The site on this target, a DNA-directed DNA polymerase from Microcystis aeruginosa, poses a problem of mixed chemistry. Its largely helical surface sets nonpolar side chains among lysines, histidines and acids, so a binder has to cover greasy patches while accommodating the charged groups beside them. The structures and binding calls here all come from prediction, and none is measured.

The target sequence, possibly a single domain of the enzyme: MAFCQRGSPVIPNLAQSAFQMADSLRTGDAASTIEICRGLIQRNIHPLEILGALVAQCERWLKVRAALDAGKADRNEIAAFAGIANPNQIYYLSQEVASLEFKHLSGFLVALHDLQHQCKRGLERERLPLKLAVLASFRGS

The starting design, a 77-residue minibinder: MSDSTDALELVGKAIELLRRAAWRLTDPEYGDETGRLLGAYEPLADAFSSGAPYSAFRNLYRRLRSDFRELDRRYFR

Modelled complex:
């Protein structure tokens, strides 16, 4: 029996790959970060698109972390602050940031913005995977 | 309104200022200014993480906003 799936599999898009890469950054998995980023570069995804997706995910984590640190407990209130349409996502995002500090997530966001700036100033796209791997290798705690 | 709710609103605004600054600068001449703005965010993030008094946190936010406005004025005159 061949490997059967319901309908054709959806080709992974930038958002899915960016989430996987952001997760590898969050957990300090430099090897996965390099592999995913190199795959996107080989598919001719622009470095600013890669970084934009990572910034968006980091902003979601940072806003949820900030709301939790400010004592918010209502998922609807947290979702509204973070600009998240589905409050059910707050359950999962809260778990993802549970062991992360606001300051460390802020550091990731600043570093990602700095890489966006470097790319606009001519950073070669082939260097982005290693730059992100260095970021994943830094101890945030 | 509680001080922690007020600080949270300013954090949201600070995150937006960083994003706007990062996307507005395409001219290498302004590279140092972007670095300055990113560096001005760090004390604000430290203050939020440490639970600094609201008045001190608000002053740090106002400095960040002032730095962004100066950058924006020079870039988009």
């Amino acid at each position: 029996m061949a490997f059967c799936q319901r309908g054709s599999p959806v080709i992974p898009n930038l958002a899915q790959s960016a989430f996987q890469m952001a997760d590898s950054l969050r957990t300090g998995d430099a090897a996965s970060t390099i592999e995913i980023c190199r795959g996107l570069i080989q598919r001719n995804i622009h470095p600013l698109e890669i970084l934009g997706a990572l910034v968006a995910q980091c902003e979601r984590w940072l806003k949820v972390r900030a709301a939790l640190d400010a004592g918010k407990a209502d998922r609807n209130e947290i979702a509204a602050f973070a600009g998240i349409a589905n409050p059910n996502q707050i359950y999962y995002l809260s778990q993802e940031v549970a062991s992360l500090e606001f300051k460390h997530l802020s550091g990731f966001l600043v570093a990602l913005h700095d890489l966006q700036h470097q790319c606009k100033r001519g950073l070669e796209r082939e260097r982005l995977p290693l730059k992100l791997a260095v970021l994943a290798s830094f101890r945030g705690s | 309104m509680s001080d922690s709710t007020d600080a949270l609103e300013l954090v949201g605004k600070a995150i937006e200022l960083l994003r706007r600054a990062a996307w507005r600068l395409t001219d290498p001449e302004y590279g140092d200014e972007t670095g300055r703005l990113l560096g001005a965010y760090e004390p604000l993030a430290d203050a939020f993480s440490s639970g600094a008094p609201y008045s001190a946190f608000r002053n740090l936010y106002r400095r960040l906003r002032s730095d962004f406005r100066e950058l924006d004025r020079r870039y988009f005159r």

The binder's first helix runs from target A70 and K72, past E59, to H113 and K120. Its second helix lies against target F102, S106 and V110.

## Step 1: Along the first helix

For I15W/R19H/W23Y, the predicted binding verdict is strongly unfavorable. In the starting design, binder I15 packs against target E59, L62 and K63, R19 forms a salt bridge with E59, and the backbone of W23 hydrogen-bonds to target K120. The mutant cannot be placed reliably, so there are no new contacts to read. Tryptophan may crowd the site, and histidine is a short, mostly neutral substitute for arginine, but the effects cannot be separated.

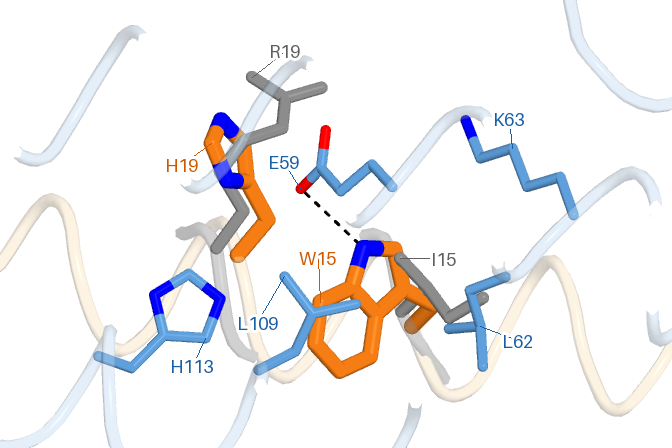
I15W and R19H near target E59, L62 and K63, with old side chains in gray, new ones in orange and target residues in blue. In every panel, a dashed line is a polar contact in that particular model; the discussion ignores those that don't recur across predictions.

## Step 2: Both contact helices

The L8I/G31K/Y41F mutant is predicted to bind less avidly than the current lead, still the starting design. Binder L8 nestles among target A66, A67, A70, K72 and F81, and isoleucine keeps all but A70. K31 replaces a glycine that grazes target H117, bringing positive charge up against target R121. F41 still packs on target S106 and V110 but lacks the hydroxyl that bonds to S106. Charge repulsion is a plausible cost, though it is not tested alone.

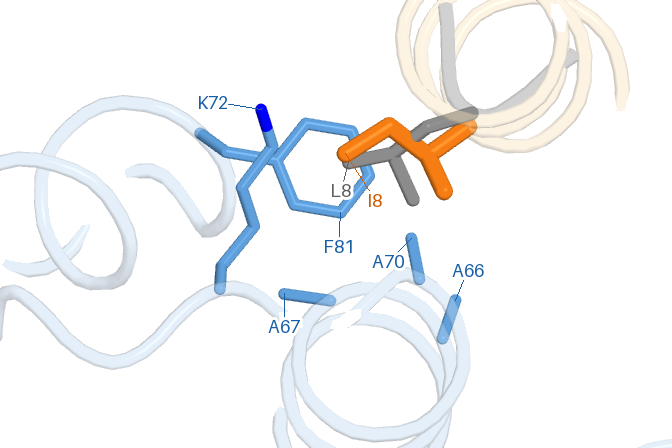
L8I among target A66, A67, A70, K72 and F81.

## Step 3: Two aromatics and an amide

Adding L8F/G12F/L38Q should make binding much weaker in the model, and no dependable pose emerges. Binder L8 already occupies its patch and G12 just reaches target F81, so phenylalanines on neighboring turns may overfill that space. Meanwhile, L38Q puts a polar amide where leucine covers target V110 and H113.

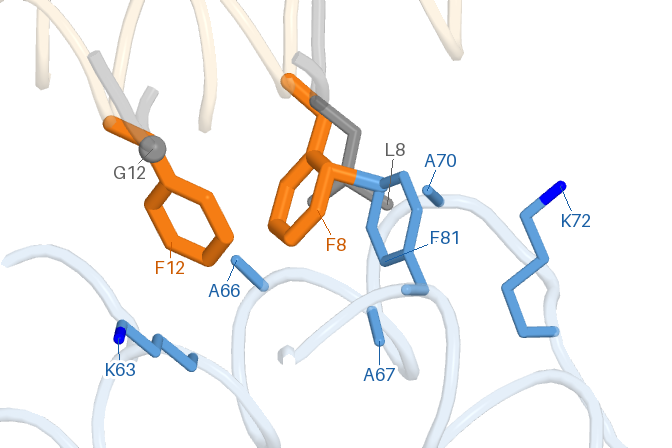
L8F and G12F near target K63, A66, A67 and F81.

## Step 4: Charges on the first helix

Looking at L8K/R24D, the computed verdict is heavily unfavorable, again without a trustworthy pose. Binder R24 has no consistent contact with the target, so suspicion falls on L8K, which would bring a charge into a mostly nonpolar patch beside target K72. An effect of D24 on the binder's own helix remains possible.

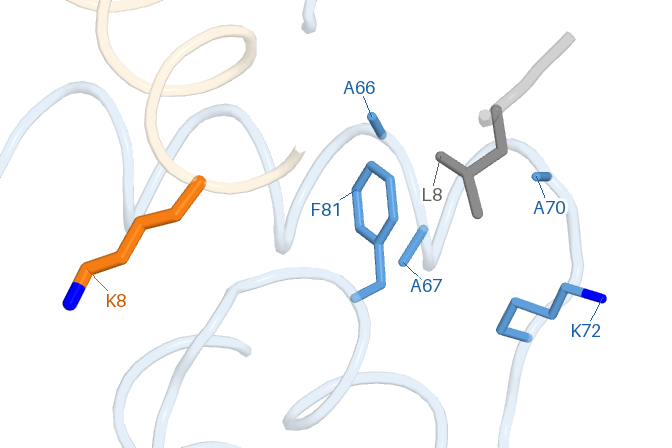
L8K, with the variant laid onto the earlier design's pose, near target A66, A67, A70, K72 and F81.

## Step 5: Larger nonpolar side chains

The I15F/A22V mutant is expected to bind far less avidly than the current lead. Binder F15 keeps target L62 and K63, gives up E59, and reaches F102 and L109. V22 retains alanine's contact with target H113, adds Q116, and bonds to K120 through its backbone. Binder T26 also meets K120, while Y41 stops packing on target S106. These gains do not explain so large a drop, although the extra bulk may disturb how the helices sit.

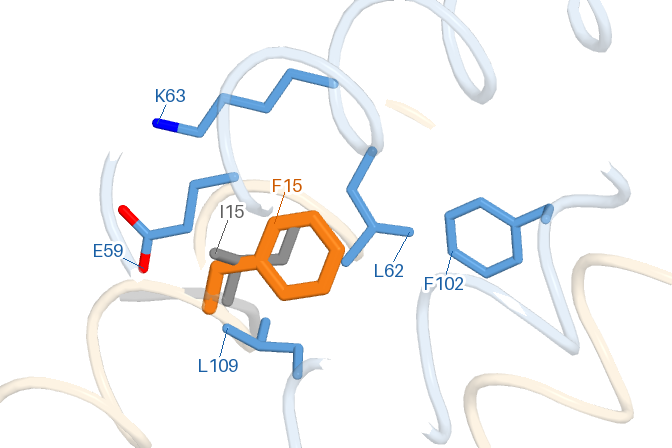
I15F among target E59, L62, K63, F102 and L109.

## Step 6: A pair of asparagines

Adding W23N/T34N should make binding tighter, by prediction, and this design becomes the current lead. The contacts offer little explanation. Binder N23 loses the backbone bond that W23 makes to target K120, N34 only brushes target H113 and H117 where threonine brushes H117, and binder F48 slips off target D69. Removing a large aromatic may let this end settle differently, but neither mutation can take the credit alone.

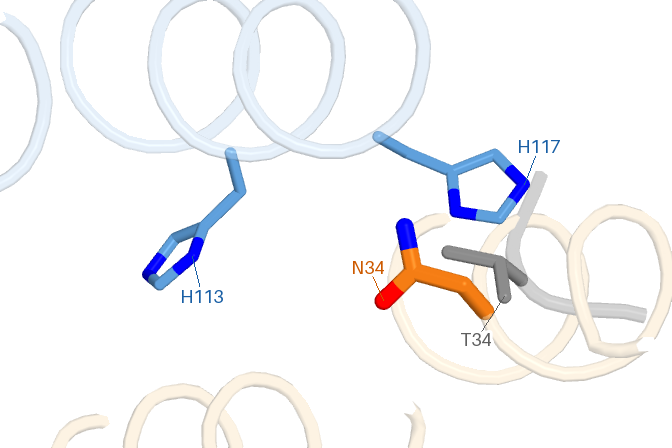
T34N beside target H113 and H117.

## Step 7: Around the first loop

For A22S/D27A, the predicted verdict is neutral, and the lead is unchanged. In the current lead, binder A22 bonds to target K120 through its backbone. Serine preserves this and adds hydrogen bonds to target Q116 and K120, while position 27 barely reaches target H117 with either side chain. Binder D46 regains a salt bridge to target K103, and F48 returns to D69. Exposed polar bonds may do little more than replace those made with water.

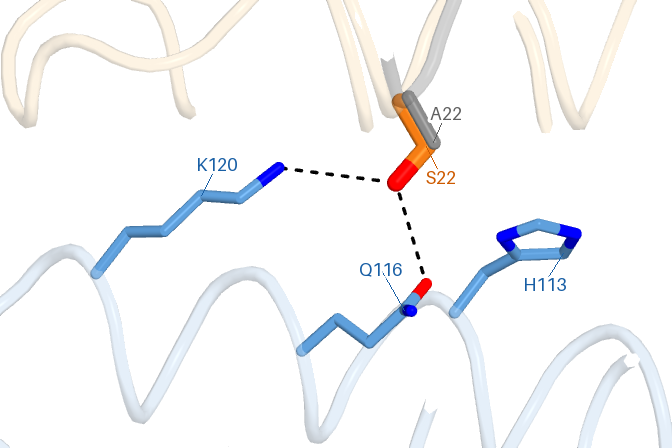
A22S near target H113, Q116 and K120.

## Step 8: Both ends of the first helix

The T5D/L25M/D27A mutant is predicted to bind more avidly than the current lead and replaces it, carrying N23 and N34 along. Binder T5 hydrogen-bonds to and packs on target K72, whereas aspartate forms a salt bridge, a natural match for lysine. Position 25 goes from grazing target K120 to a backbone hydrogen bond with it, and A27 remains peripheral. Binder N34 now packs on target H117, and A45 on F102. Since D27A also appears in the neutral step 7, the other two mutations are the likelier contributors.

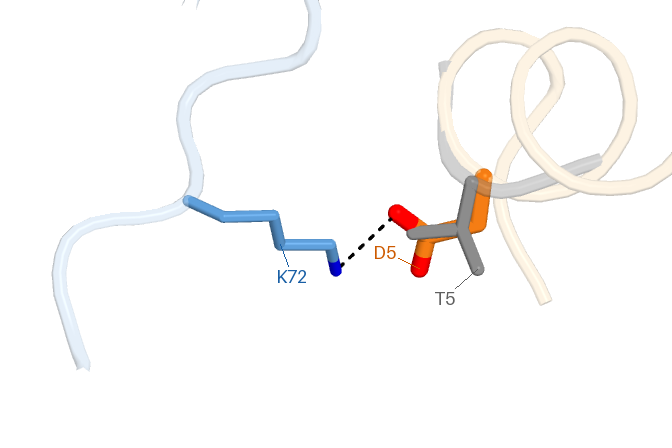
T5D beside target K72.

## Step 9: Polar positions on the second helix

Adding N34A/D46Q is expected to weaken binding. Alanine is too short to keep binder N34's packing on target H117, while position 46 only skims target K103 before and after. The salt bridge from binder E16 to target K63 disappears, as does the bond from G31's backbone to H117. Losing the hold on H117 is a reasonable, if unproven, explanation.

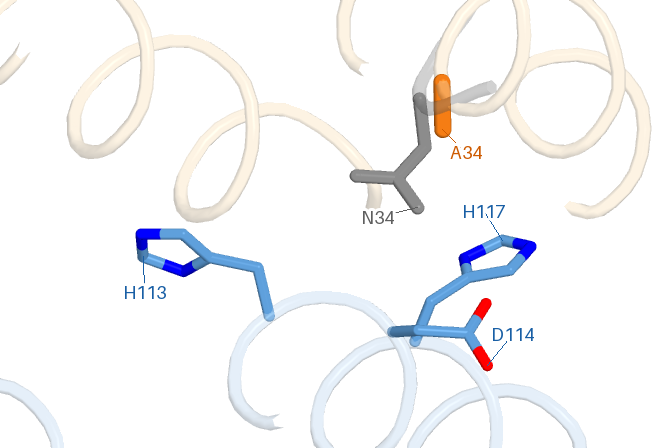
N34A near target H113, D114 and H117.

## Step 10: The first and third helices

Looking at A22S/R65V, the computed verdict is neutral, so neither mutation is kept. Binder S22 retains the backbone bond to target K120 and adds a hydrogen bond to Q116, and I15 picks up target F102. Binder position 65 makes no steady contact in either form. As in step 7, serine seems to fit without any clear benefit.

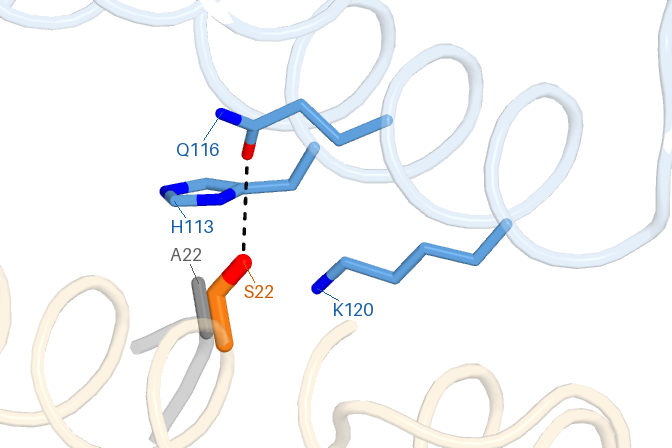
A22S with target H113, Q116 and K120.

## Step 11: Moving charge

The D5Q/A45R mutant is predicted to bind much less avidly than the current lead. Glutamine reduces binder D5's salt bridge with target K72 to a hydrogen bond. Arginine abandons A45's packing on target F102 and scarcely reaches D69. Farther away, binder L18, M25 and P28 lose target H113, K120 and R121, respectively. The starting design manages with a neutral residue at 5, so I suspect the long, charged arginine displaces the binder.

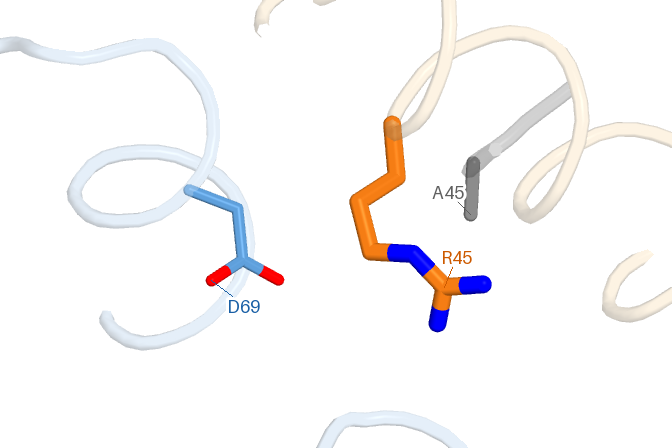
A45R near target D69, with the old binder laid onto the new pose.

## Step 12: Along the second helix

Adding G31D/Y41F/L44V should leave modelled binding about the same, and the lead stands. Binder D31 keeps glycine's backbone bond to target H117, adds further hydrogen bonding there, and forms a salt bridge with target R121. F41 holds target V110 but loses S106, and position 44 stays out of contact. Binder L38, A45 and S49 lose their packing on target H113, F102 and K103, respectively. Gains and losses may cancel, but the tyrosine hydroxyl appears dispensable in this combination.

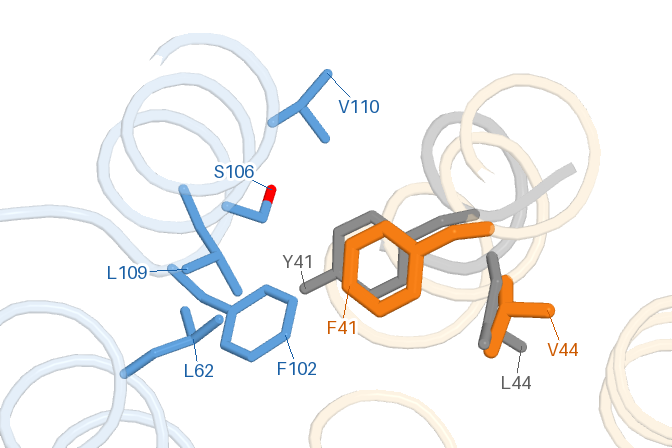
Y41F and L44V near target F102, S106 and V110.

## Step 13: Beside the histidines

For L18G/N34K, the predicted verdict is strongly unfavorable. Glycine removes most of binder L18's packing on target H113 and is a poor helix former. K34 looks reasonable locally, staying on target H117 and forming a salt bridge with D114. Although binder A22 moves onto H113, the bonds from E16, M25 and G31 to target K63, K120 and H117 all go. The missing leucine is the more obvious suspect, though lysine is not cleared.

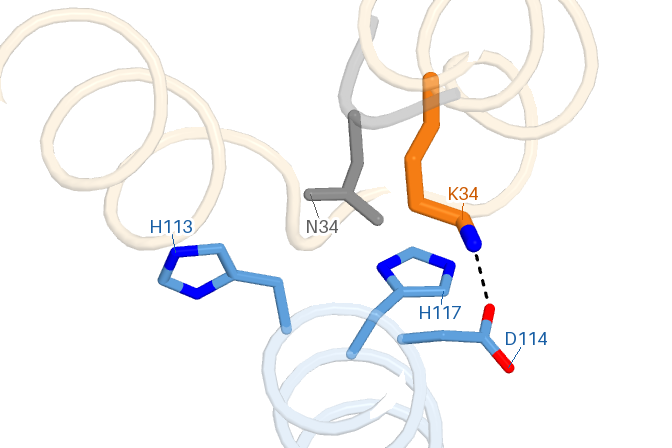
N34K among target H113, D114 and H117.

## Step 14: A serine and two leucines

The S4V/L18F/L38H mutant is expected to bind far less avidly than the current lead, and it yields no credible pose. Valine lacks the hydroxyl with which binder S4 can bond to the backbone of target A70. Binder L18 and L38 both pack on target H113, with L38 also covering V110 and D114, and rigid rings may fit poorly in their place.

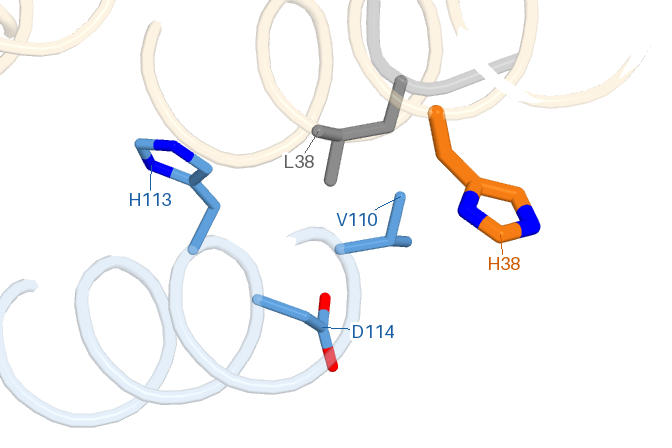
L38H, with the variant laid onto the earlier design's pose, near target V110, H113 and D114.

## Step 15: From the loop into the second helix

Adding P28M/G31E/Y41H should make binding much weaker in the model. Binder M28 loses proline's packing on target R121. E31 gives up the backbone bond to target H117 and hardly reaches R121, so an acid here does not guarantee a salt bridge. H41 keeps the hydrogen bond to target S106 but leaves V110, the contact that phenylalanine preserves. Binder A22 and F48 gain target H113 and D69, while E16, L18 and N34 lose K63, H113 and H117. A looser loop and poorer nonpolar cover could both contribute.

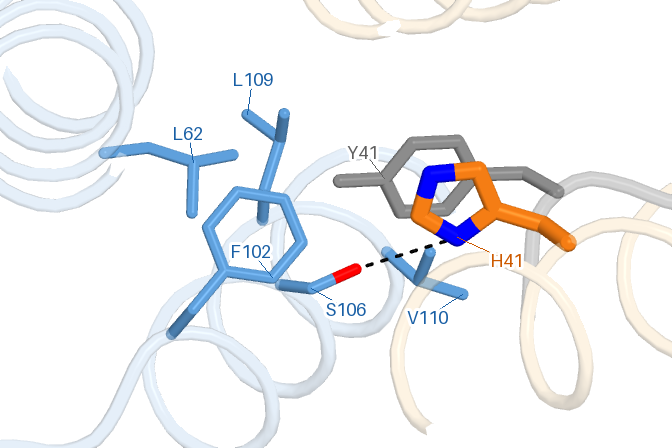
Y41H near target S106, L109 and V110.

## Step 16: Either side of the loop

Looking at A22L/Y30F, the computed verdict is unfavorable. Binder L22 packs on target V55, H113 and Q116 but loses the backbone bond to K120, and F30 gives up tyrosine's slight touch on target H117. Binder S49 gains a bond to the backbone of target K103, while N34 comes off H117. Leucine may prop this end away from the target.

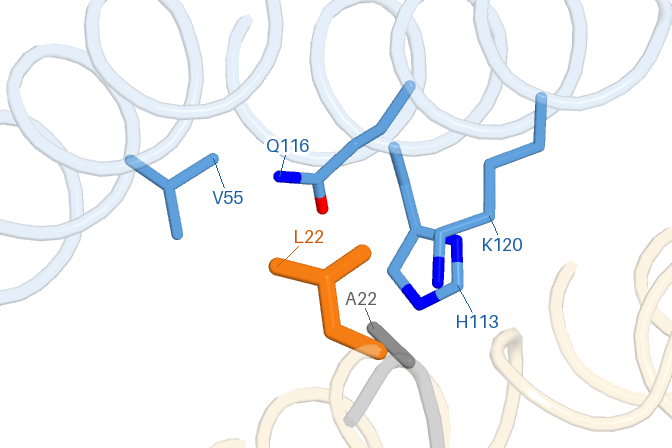
A22L among target V55, H113, Q116 and K120.

## What the target wants

The best design overall comes from step 8 and carries T5D/W23N/L25M/D27A/T34N. It is predicted to bind far better than the start, with a confidently modelled interface.

Its sequence: MSDSDDALELVGKAIELLRRAANRMTAPEYGDENGRLLGAYEPLADAFSSGAPYSAFRNLYRRLRSDFRELDRRYFR

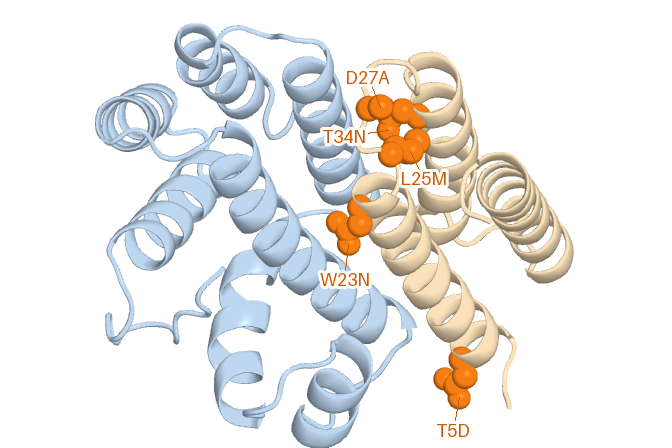
The final complex, with the target in pale blue, the binder in pale orange and side chains that differ from the start as orange spheres.

Because the mutations come in groups, the preferences at individual positions are inferences. The predictions favor a nonpolar center of moderate bulk: binder L8 on the target's A66, A67 and F81 patch, I15 on L62, L18 and L38 around H113, and a ring at 41 that reaches V110. Binder V11, a small A45 and F48 cover target F102.

Around that center, they favor complementary charge, with binder D5 facing target K72, E16 facing K63 and R19 facing E59. At the loop end, they favor alanine or serine at 22, backbone bonds to target K120 and H117, binder P28 against R121, and asparagine at 34 against H117. Designs fare worse when they put charge at binder 8 or 45, lysine at 31 near target R121, bulky rings at 8, 12, 15 or 18, glycine at 18, or polar residues at 38, so these are the changes to avoid.